The target was a type III secretion system chaperone from Sutterella sp.

Target sequence: MDFPTLVSDLGRRLGLSLNLEENGSCGVTFGDDEIGMELVDGRLFLISHLASSLGHETDCARLLNAAHMGLESGFANFGIDEAAGEFTLTRTLEGSMSQETFEKALVLFVRSVRYWKAWLTLPASEQSAQIEPFDLNFTMLRI

Starting nanobody binder, numbered sequentially along the chain: EVQLVESGGGVVQPGGSLRLSCVASRISNELLSMAWYRQTPGNQRDWLATITSRGTTNYADSVKGRFTVSRDNAKNTVYLQMNSLRPEDTALYYCRDLIRNYWGQGTLVTVSS

A model of the two together, with the target as the first chain:
Amino acid sequence: MDFPTLVSDLGRRLGLSLNLEENGSCGVTFGDDEIGMELVDGRLFLISHLASSLGHETDCARLLNAAHMGLESGFANFGIDEAAGEFTLTRTLEGSMSQETFEKALVLFVRSVRYWKAWLTLPASEQSAQIEPFDLNFTMLRI
Amino acid sequence: EVQLVESGGGVVQPGGSLRLSCVASRISNELLSMAWYRQTPGNQRDWLATITSRGTTNYADSVKGRFTVSRDNAKNTVYLQMNSLRPEDTALYYCRDLIRNYWGQGTLVTVSS
């Protein structure tokens, strides 16, 4: 299925009229998490705003580390919407897929949004205590 | 087809107040996170305030305590209440739909002394 159909079918499953706007975008809320979708050149971008980036420059290195190979970000990218002064999470979906595959990707994205929103709102001392590097579980010897 | 229209701009004396409105039309879903910005000639737009669909707010330090963002979801409208206005607040004021990335055309605020 193409992305416009996947989005409208998602809307039906949620009891919503969910359709891409003229600029190829739409939005939906899962609890307190607002998820944007934007179709650009056949690719669907998922986006969410996580937290204020203002005065949180020390968090940038940790977010870059979390994005290494996508393992702690849910295969999503961290960024900054500089005009909004906010950290963002984005993920690109490409190609045709089943509704089941689309919704699984969305669930993973929402889980990642929730985790990193929570992490970014903790005091710095608590942030260190809550994050274990994924690299501790990675071994090159298993190849 | 989503349109954001700001209104409520005008001329006001220093120390005065204005309330700006941003009405969203042709939205197929609920109105989500919205933000207010301002721009002076030759400069980039400055972020002022954000309000989420659940009503959580955040403010730039330059306007904290003077500006208040609010929303009326039944009217698809967000507001910016501006108090204790200063000549430095003179600018073109914009609203932005953060999730759909739509911008309004702006409303002019002039604080003249």
């Amino acid at each position: 299925m193409d992305f416009p159909t996947l989005v409208s079918d998602l809307g039906r499953r949620l009891g919503l009229s969910l359709n891409l706007e003229e600029n190829g975008s739409c939005g939906v809320t899962f609890g307190d998490d607002e998820i944007g979708m934007e179709l650009v050149d056949g690719r669907l971008f998922l986006i969410s705003h996580l937290a204020s980036s203002l005065g949180h420059e020390t968090d940038c290195a940790r977010l870059l580390n979390a994005a290494h190979m996508g393992l702690e970000s849910g295969f999503a990218n961290f960024g900054i919407d500089e005009a909004a002064g906010e950290f963002t999470l984005t993920r690109t979906l490409e190609g045709s897929m089943s509704q089941e595959t689309f919704e699984k990707a969305l669930v993973l994205f929402v889980r990642s949004v929730r985790y990193w929103k929570a992490w970014l709102t903790l005091p710095a001392s608590e942030q260190s205590a809550q994050i274990e590097p994924f690299d501790l579980n990675f071994t090159m010897l298993r190849i | 087809e989503v349109q954001l229209v700001e209104s409520g701009g005008g001329v006001v004396q220093p120390g005065g107040s204005l309330r700006l409105s941003c009405v969203a039309s042709r939205i197929s879903n609920e109105l989500l996170s919205m933000a207010w910005y301002r721009q002076t000639p030759g400069n980039q737009r400055d972020w002022l305030a954000t309000i989420t669909s659940r009503g959580t707010t955040n403010y730039a330090d330059s306007v904290k305590g003077r500006f208040t963002v609010s929303r009326d979801n039944a009217k698809n409208t967000v507001y910016l209440q501006m108090n204790s206005l200063r000549p430095e607040d003179t600018a073109l004021y914009y609203c932005r739909d953060l999730i759909r990335n739509y911008w309004g055309q702006g409303t002019l605020v002039t604080v003249s002394s």

All structures and effects on binding described here were computed by a prediction model, and none was measured in the laboratory.

## Variant 1: N29I + R100D

In the starting baseline, CDR1 residue Asn29 hydrogen-bonded to the backbone of target Ser17. Arg100 in CDR3 formed a salt bridge with target Glu21 and bonded through its backbone to target Asn23 and Ser25.

The pair was predicted to weaken binding greatly and was dropped. The binder could not be placed reliably, leaving no contacts to explain the loss.

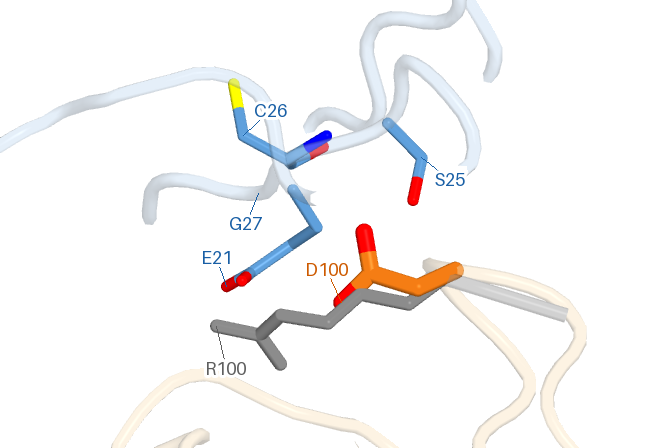
R100D overlaid on the baseline pose near target Glu21 and Ser25, with the old side chain gray, the new one orange and target residues blue. Dashes in these pictures mark polar contacts in a single prediction; the discussion ignores those that don't recur across predictions.

## Variant 2: L32I + R54M

Leu32 in CDR1 lay against target Gly27, Val28 and Glu34, while Arg54 in CDR2 formed a salt bridge with target Asp32.

This variant came out far behind in the prediction, and the baseline stayed. No dependable binding arrangement emerged, and the mutations' effects could not be separated.

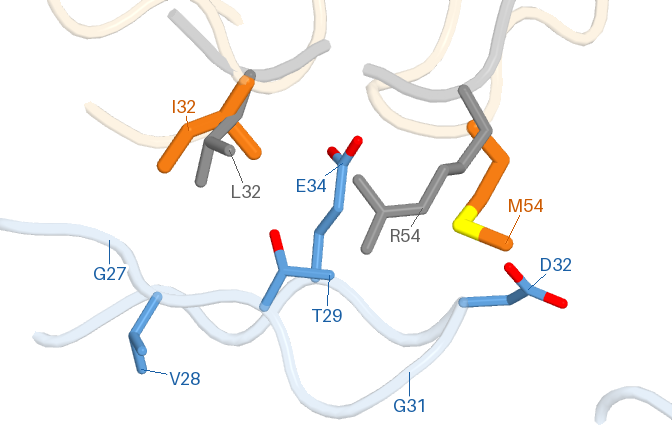
L32I + R54M overlaid on the baseline pose near target Gly27, Asp32 and Glu34.

## Variant 3: E30Q + S53K

Glu30 in CDR1 hydrogen-bonded to target Thr29. Ser53 in CDR2 bonded to target Glu34 through both backbone and side chain.

Predicted binding was improved, and both mutations entered the baseline. Gln30 made no steady contact, and Lys53 kept only the backbone bond. Removing a negative charge and adding a positive one may have suited this acidic surface, although neither mutation could be credited individually.

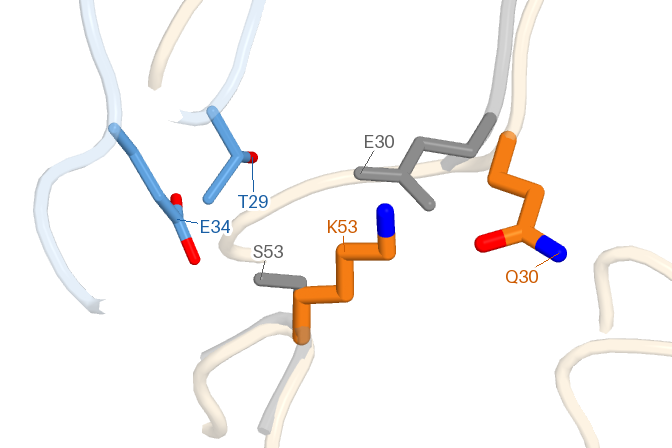
E30Q + S53K with target Thr29 and Glu34.

## Variant 4: L98K

Leu98 in CDR3 only grazed target His49, Ala84 and Glu86.

Lysine was predicted to strengthen binding and was retained. It formed a salt bridge with Glu86, rested against His49 and Ala84, and bonded to His49 through its backbone. Its long chain probably supplied packing while carrying a positive charge to the carboxylate. Elsewhere, binder Glu1 left the like-charged target Glu22 and gained a backbone bond with target Asn23.

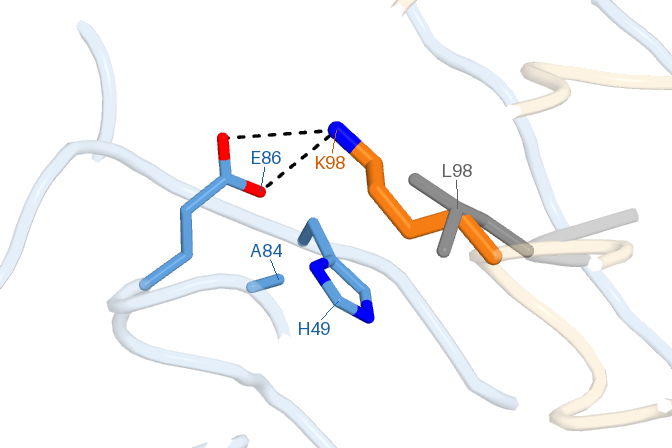
L98K with target His49, Ala84 and Glu86.

## Variant 5: R100L

By now, binder Arg100 hydrogen-bonded to target Ser25 and lay against target Cys26, Gly36 and Glu38, without its original salt bridge.

The leucine variant was a better predicted binder and became the baseline. Leu100 settled on Gly36, and binder Asn29 gained contact with target Leu18. Glycine leaves the face of a strand exposed, and a moderately sized nonpolar side chain may have covered it better than arginine.

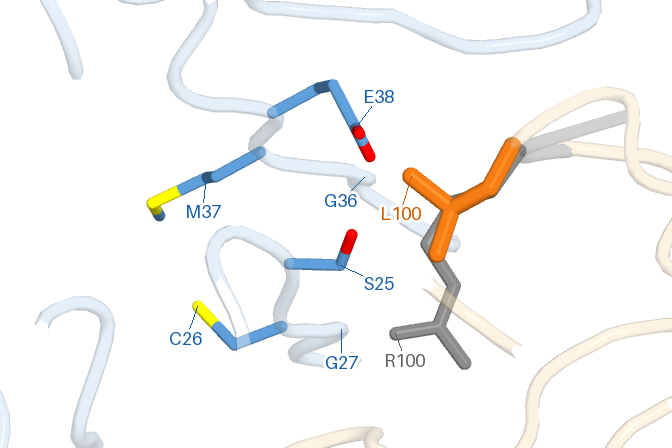
R100L with target Ser25, Cys26, Gly36 and Glu38.

## Variant 6: I27L + N29R

In CDR1, Ile27 made only glancing contact with target Asn23, Ser25 and Cys26. Binder Asn29 touched target Leu18 and hydrogen-bonded to the backbone of target Gly27.

Predicted binding was reduced, so neither mutation was kept. Leu27 met target Glu21, while Arg29 bonded to Ser25 and touched Cys26. Losing the bond to Gly27, along with that from binder Ser28 to target Asn19, may have outweighed these gains.

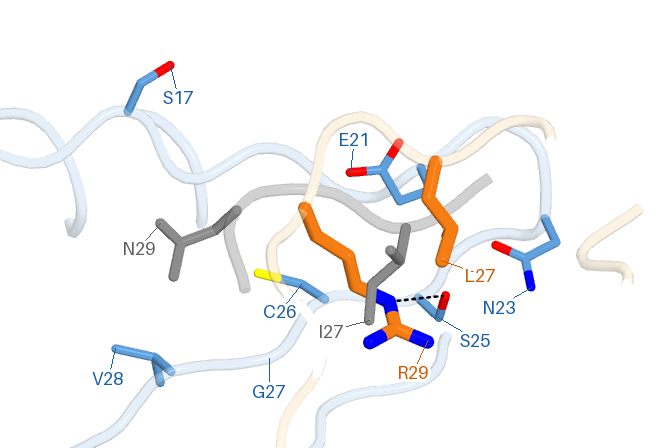
I27L + N29R with target Glu21, Ser25, Cys26 and Gly27.

## Variant 7: I27L + R54W

The same mutation of the loosely engaged binder Ile27 was combined with replacement of binder Arg54, the salt-bridge partner of target Asp32.

The result was a much poorer predicted binder and was discarded. Leu27 merely brushed target Asn23, and Trp54 lay across target Thr29, Asp32 and Glu34 without a polar bond. A bulky ring may have been a poor neighbour for these carboxylates, but its effect was not isolated.

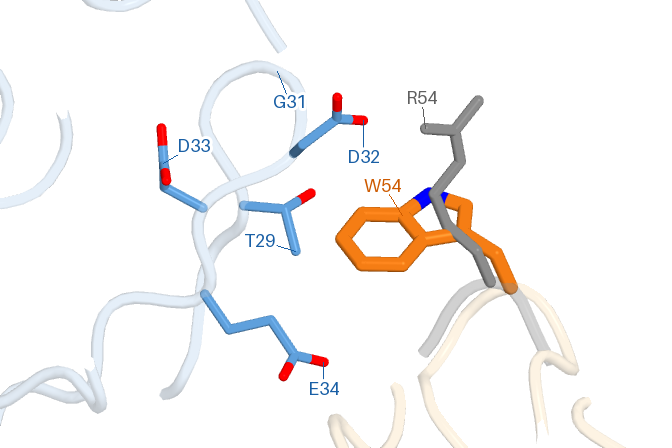
R54W with target Thr29, Asp32 and Glu34.

## Variant 8: R26Y + R96D

Arg26 in CDR1 scarcely reached target Asn23, whereas Arg96 in CDR3 formed a salt bridge with target Asp81.

The prediction put this pair far behind the baseline, which was retained. No reliable complex was obtained. Aspartate at position 96 would be expected to repel Asp81, although R26Y could also have contributed.

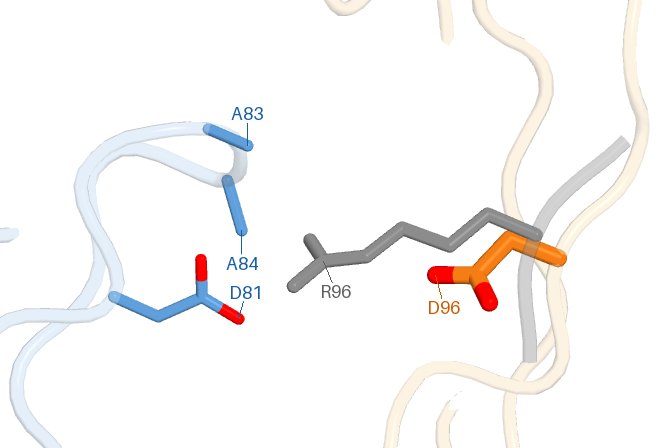
R96D overlaid on the baseline pose near target Asp81, Ala83 and Ala84.

## Variant 9: I99Q

Ile99 in CDR3 rested against Ile47 and His49 on a target strand.

Glutamine was predicted to weaken binding sharply and was rejected. It hydrogen-bonded to the backbone and side chain of His49 and touched target Glu34, but lost Ile47. The added polar bonds apparently did not repay the loss of nonpolar packing.

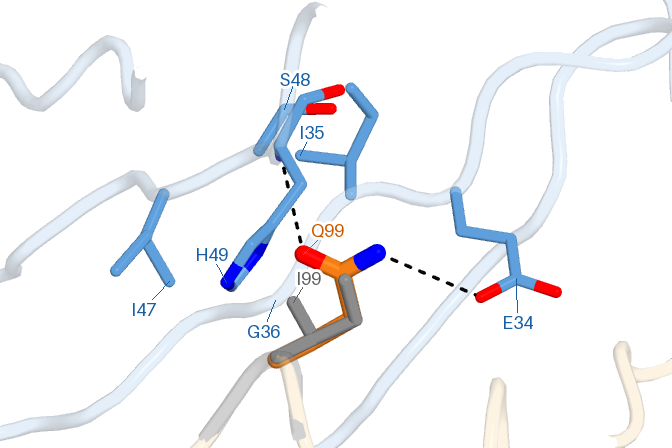
I99Q with target Glu34, Ile47 and His49.

## Variant 10: L32V

Binder Leu32 spanned Gly27 and Glu34, on separate strands of the target.

With valine, predicted binding was greatly reduced, so leucine stayed. Val32 touched the same residues, but binder Asn29 lost its bond to Gly27 and binder Ile99 lost contact with target Ile47. The shorter, beta-branched side chain may have altered how the surrounding loops were seated.

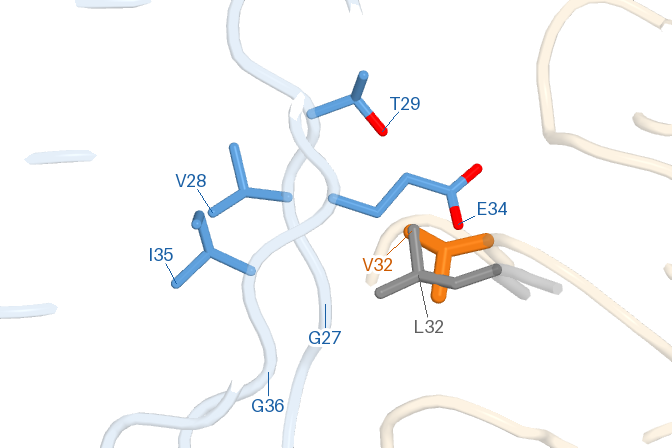
L32V with target Gly27, Val28 and Glu34.

## Variant 11: L32Y

Here binder Leu32, lying against target Gly27 and Glu34, was exchanged for a larger, aromatic residue.

Tyrosine came out far behind in the prediction and was not adopted. It touched Gly27 and bonded to its backbone, but lost Glu34. The binder shifted, giving up bonds to target Asn19 and Asn23, which suggested that the ring did not fit the original arrangement.

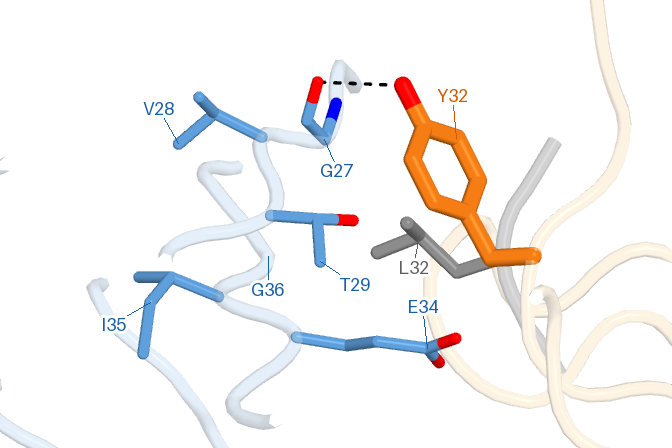
L32Y with target Gly27, Thr29 and Glu34.

## Variant 12: R54N

Binder Arg54 still formed its salt bridge with Asp32 in a target loop.

Asparagine came out ahead in the prediction and joined the baseline. It hydrogen-bonded to Asp32, and CDR1 gained contacts: Ile27 met target Cys26, Gln30 met target Gly27, and Ser28 paired its backbone with that of Gly27. A compact polar residue may have satisfied Asp32 while letting the neighbouring loop sit closer.

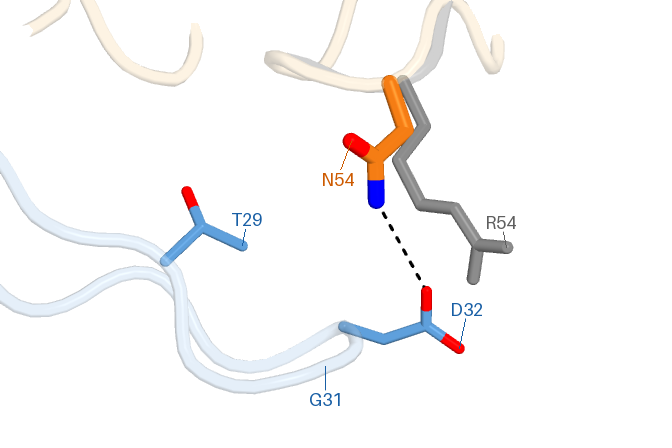
R54N with target Thr29, Gly31 and Asp32.

## Variant 13: I99Y

Tyrosine replaced binder Ile99, which remained in contact with target Ile47 and His49.

The variant was a far poorer predicted binder and was set aside. Tyr99 hydrogen-bonded to target Glu34 and lay against target Ser48 and His49, while some CDR1 contacts disappeared. As with glutamine, Ile47 was abandoned, supporting the inference that aliphatic packing mattered more here than added hydrogen bonds.

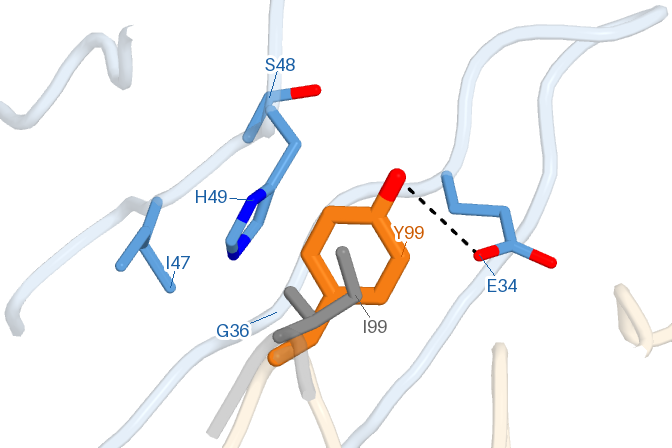
I99Y with target Glu34, Ile47, Ser48 and His49.

## Variant 14: N29L

Binder Asn29 touched target Leu18 and hydrogen-bonded to the backbone of target Gly27.

Predicted binding was severely reduced, and asparagine was kept. The model found no trustworthy placement for the variant. Leucine resembles asparagine in size but lacks its amide, so the missing hydrogen bond was a plausible cause, consistent with the earlier paired mutations to isoleucine and arginine.

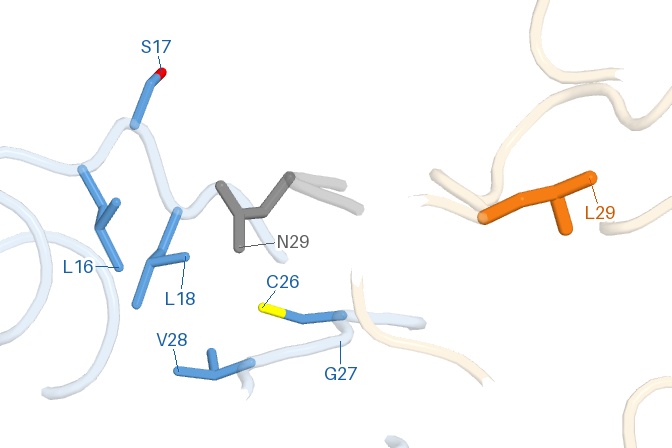
N29L overlaid on the baseline pose near target Leu18 and Gly27.

## Variant 15: L32F

In the current baseline, binder Leu32 contacted target Ile35 as well as Gly27 and Glu34.

Phenylalanine was predicted to weaken binding greatly and was dropped. It traded Ile35 for target Val28, and the binder moved, losing bonds to target Ser17 and Asn23. Since phenylalanine lacks tyrosine's hydroxyl, ring bulk was probably the difficulty in both cases.

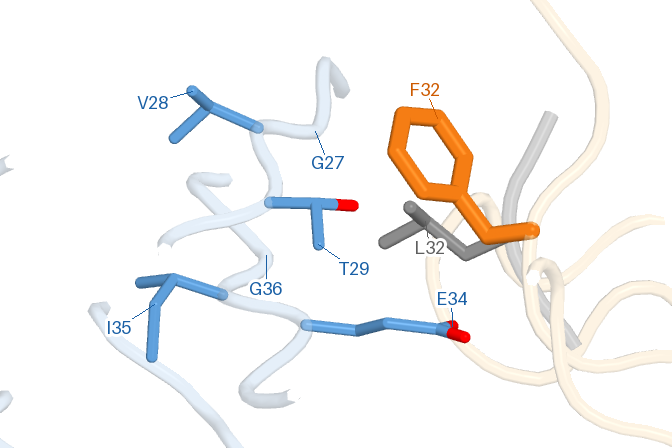
L32F with target Gly27, Val28, Glu34 and Ile35.

## Variant 16: S28N + L100V

Ser28 in CDR1 hydrogen-bonded to the backbones of target Ser17 and Asn19, and paired its own backbone with target Ser25 and Gly27. Binder Leu100 covered target Gly36.

This pair fell far behind in the prediction, leaving the baseline intact. Asn28 held on to Asn19 alone, and Val100 hardly reached the target. Asparagine may have been too large for its site or valine too short, and the variant could not distinguish these explanations.

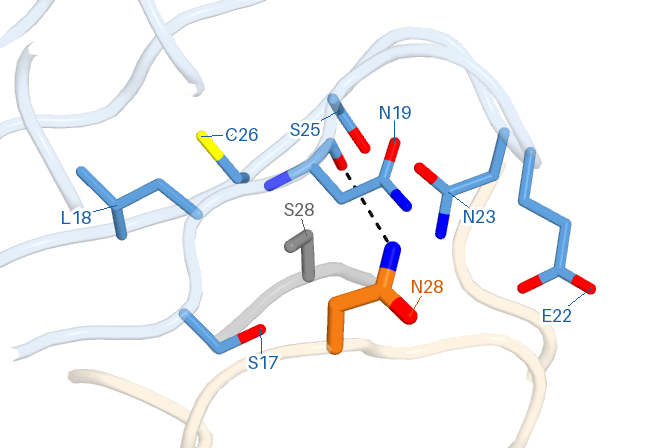
S28N with target Ser17, Asn19, Ser25 and Cys26.

## Variant 17: I27P + L32F

Binder Ile27 leaned on target Cys26, and binder Leu32 on target Gly27, Glu34 and Ile35.

Together the mutations gave a much poorer predicted binder, and neither was retained. Pro27 only skimmed target Glu22, Phe32 again exchanged Ile35 for target Val28, and the binder shifted, losing bonds to target Ser17 and Asn19. Because L32F alone had been strongly unfavourable, the effect of proline remained uncertain.

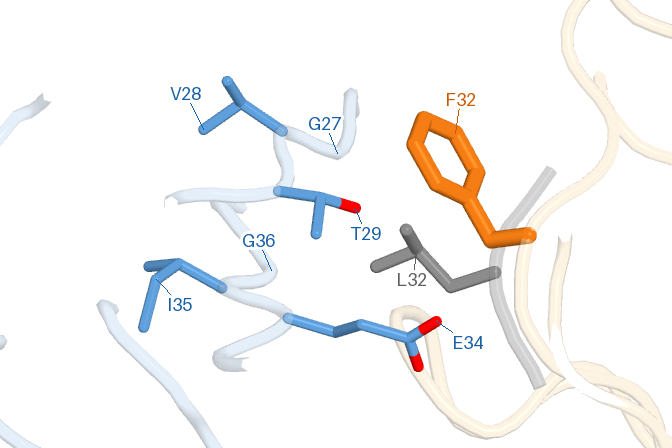
L32F in the double mutant, with target Gly27, Val28, Glu34 and Ile35.

## Variant 18: K98G

Binder Lys98 formed a salt bridge with target Glu86 and lay along target His49 and Ala84.

Glycine greatly reduced predicted binding, so lysine remained. No well-defined complex emerged. Removing the side chain would eliminate both charge pairing and packing, and might also have made CDR3 more flexible.

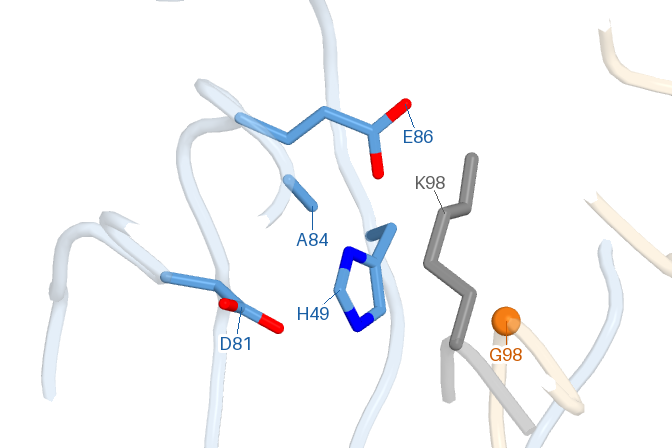
K98G overlaid on the baseline pose near target His49, Ala84 and Glu86.

## The resulting design

The best design was variant 12, carrying E30Q + S53K + R54N + L98K + R100L. It was a far better predicted binder than the starting nanobody, and its interface was modelled with confidence.

Final sequence: EVQLVESGGGVVQPGGSLRLSCVASRISNQLLSMAWYRQTPGNQRDWLATITKNGTTNYADSVKGRFTVSRDNAKNTVYLQMNSLRPEDTALYYCRDKILNYWGQGTLVTVSS

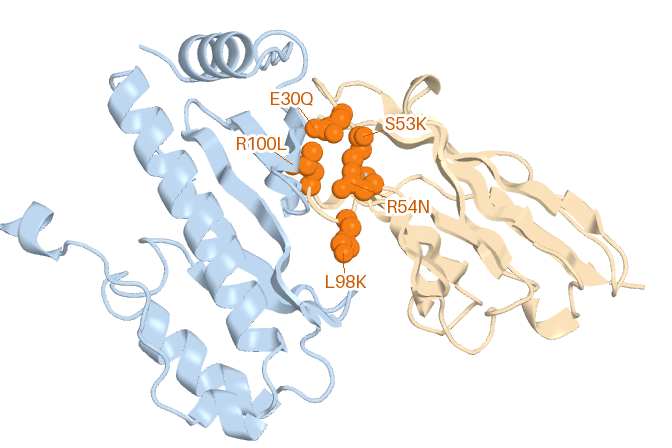
The final complex, with the target pale blue, the binder pale orange and side chains that differ from the start as orange spheres.

## What the predictions favoured

The predictions favoured a CDR1 fitted closely to the target backbone, with small polar residues, Ser28 and Asn29, supplying hydrogen bonds. At binder position 32, leucine was preferred to both shorter valine and larger aromatic residues. In CDR3, aliphatic side chains suited the target strands, with Ile99 against target Ile47 and His49, and Leu100 over target Gly36.

The target's acidic residues were best met by positive or polar partners. Binder Lys98 paired with target Glu86 and binder Arg96 with target Asp81, although Arg96 was never varied alone. Binder Ser33 and the backbone of binder Lys53 bonded to target Glu34, and beside target Asp32 a compact asparagine at binder position 54 was preferred to arginine.

The clearest changes to avoid were resizing binder Leu32, removing the amide of Asn29, trading the packing of Ile99 for polar contacts, and deleting the side chain of Lys98. New negative charges in CDR3 also appeared unfavourable, though they were examined only alongside other mutations.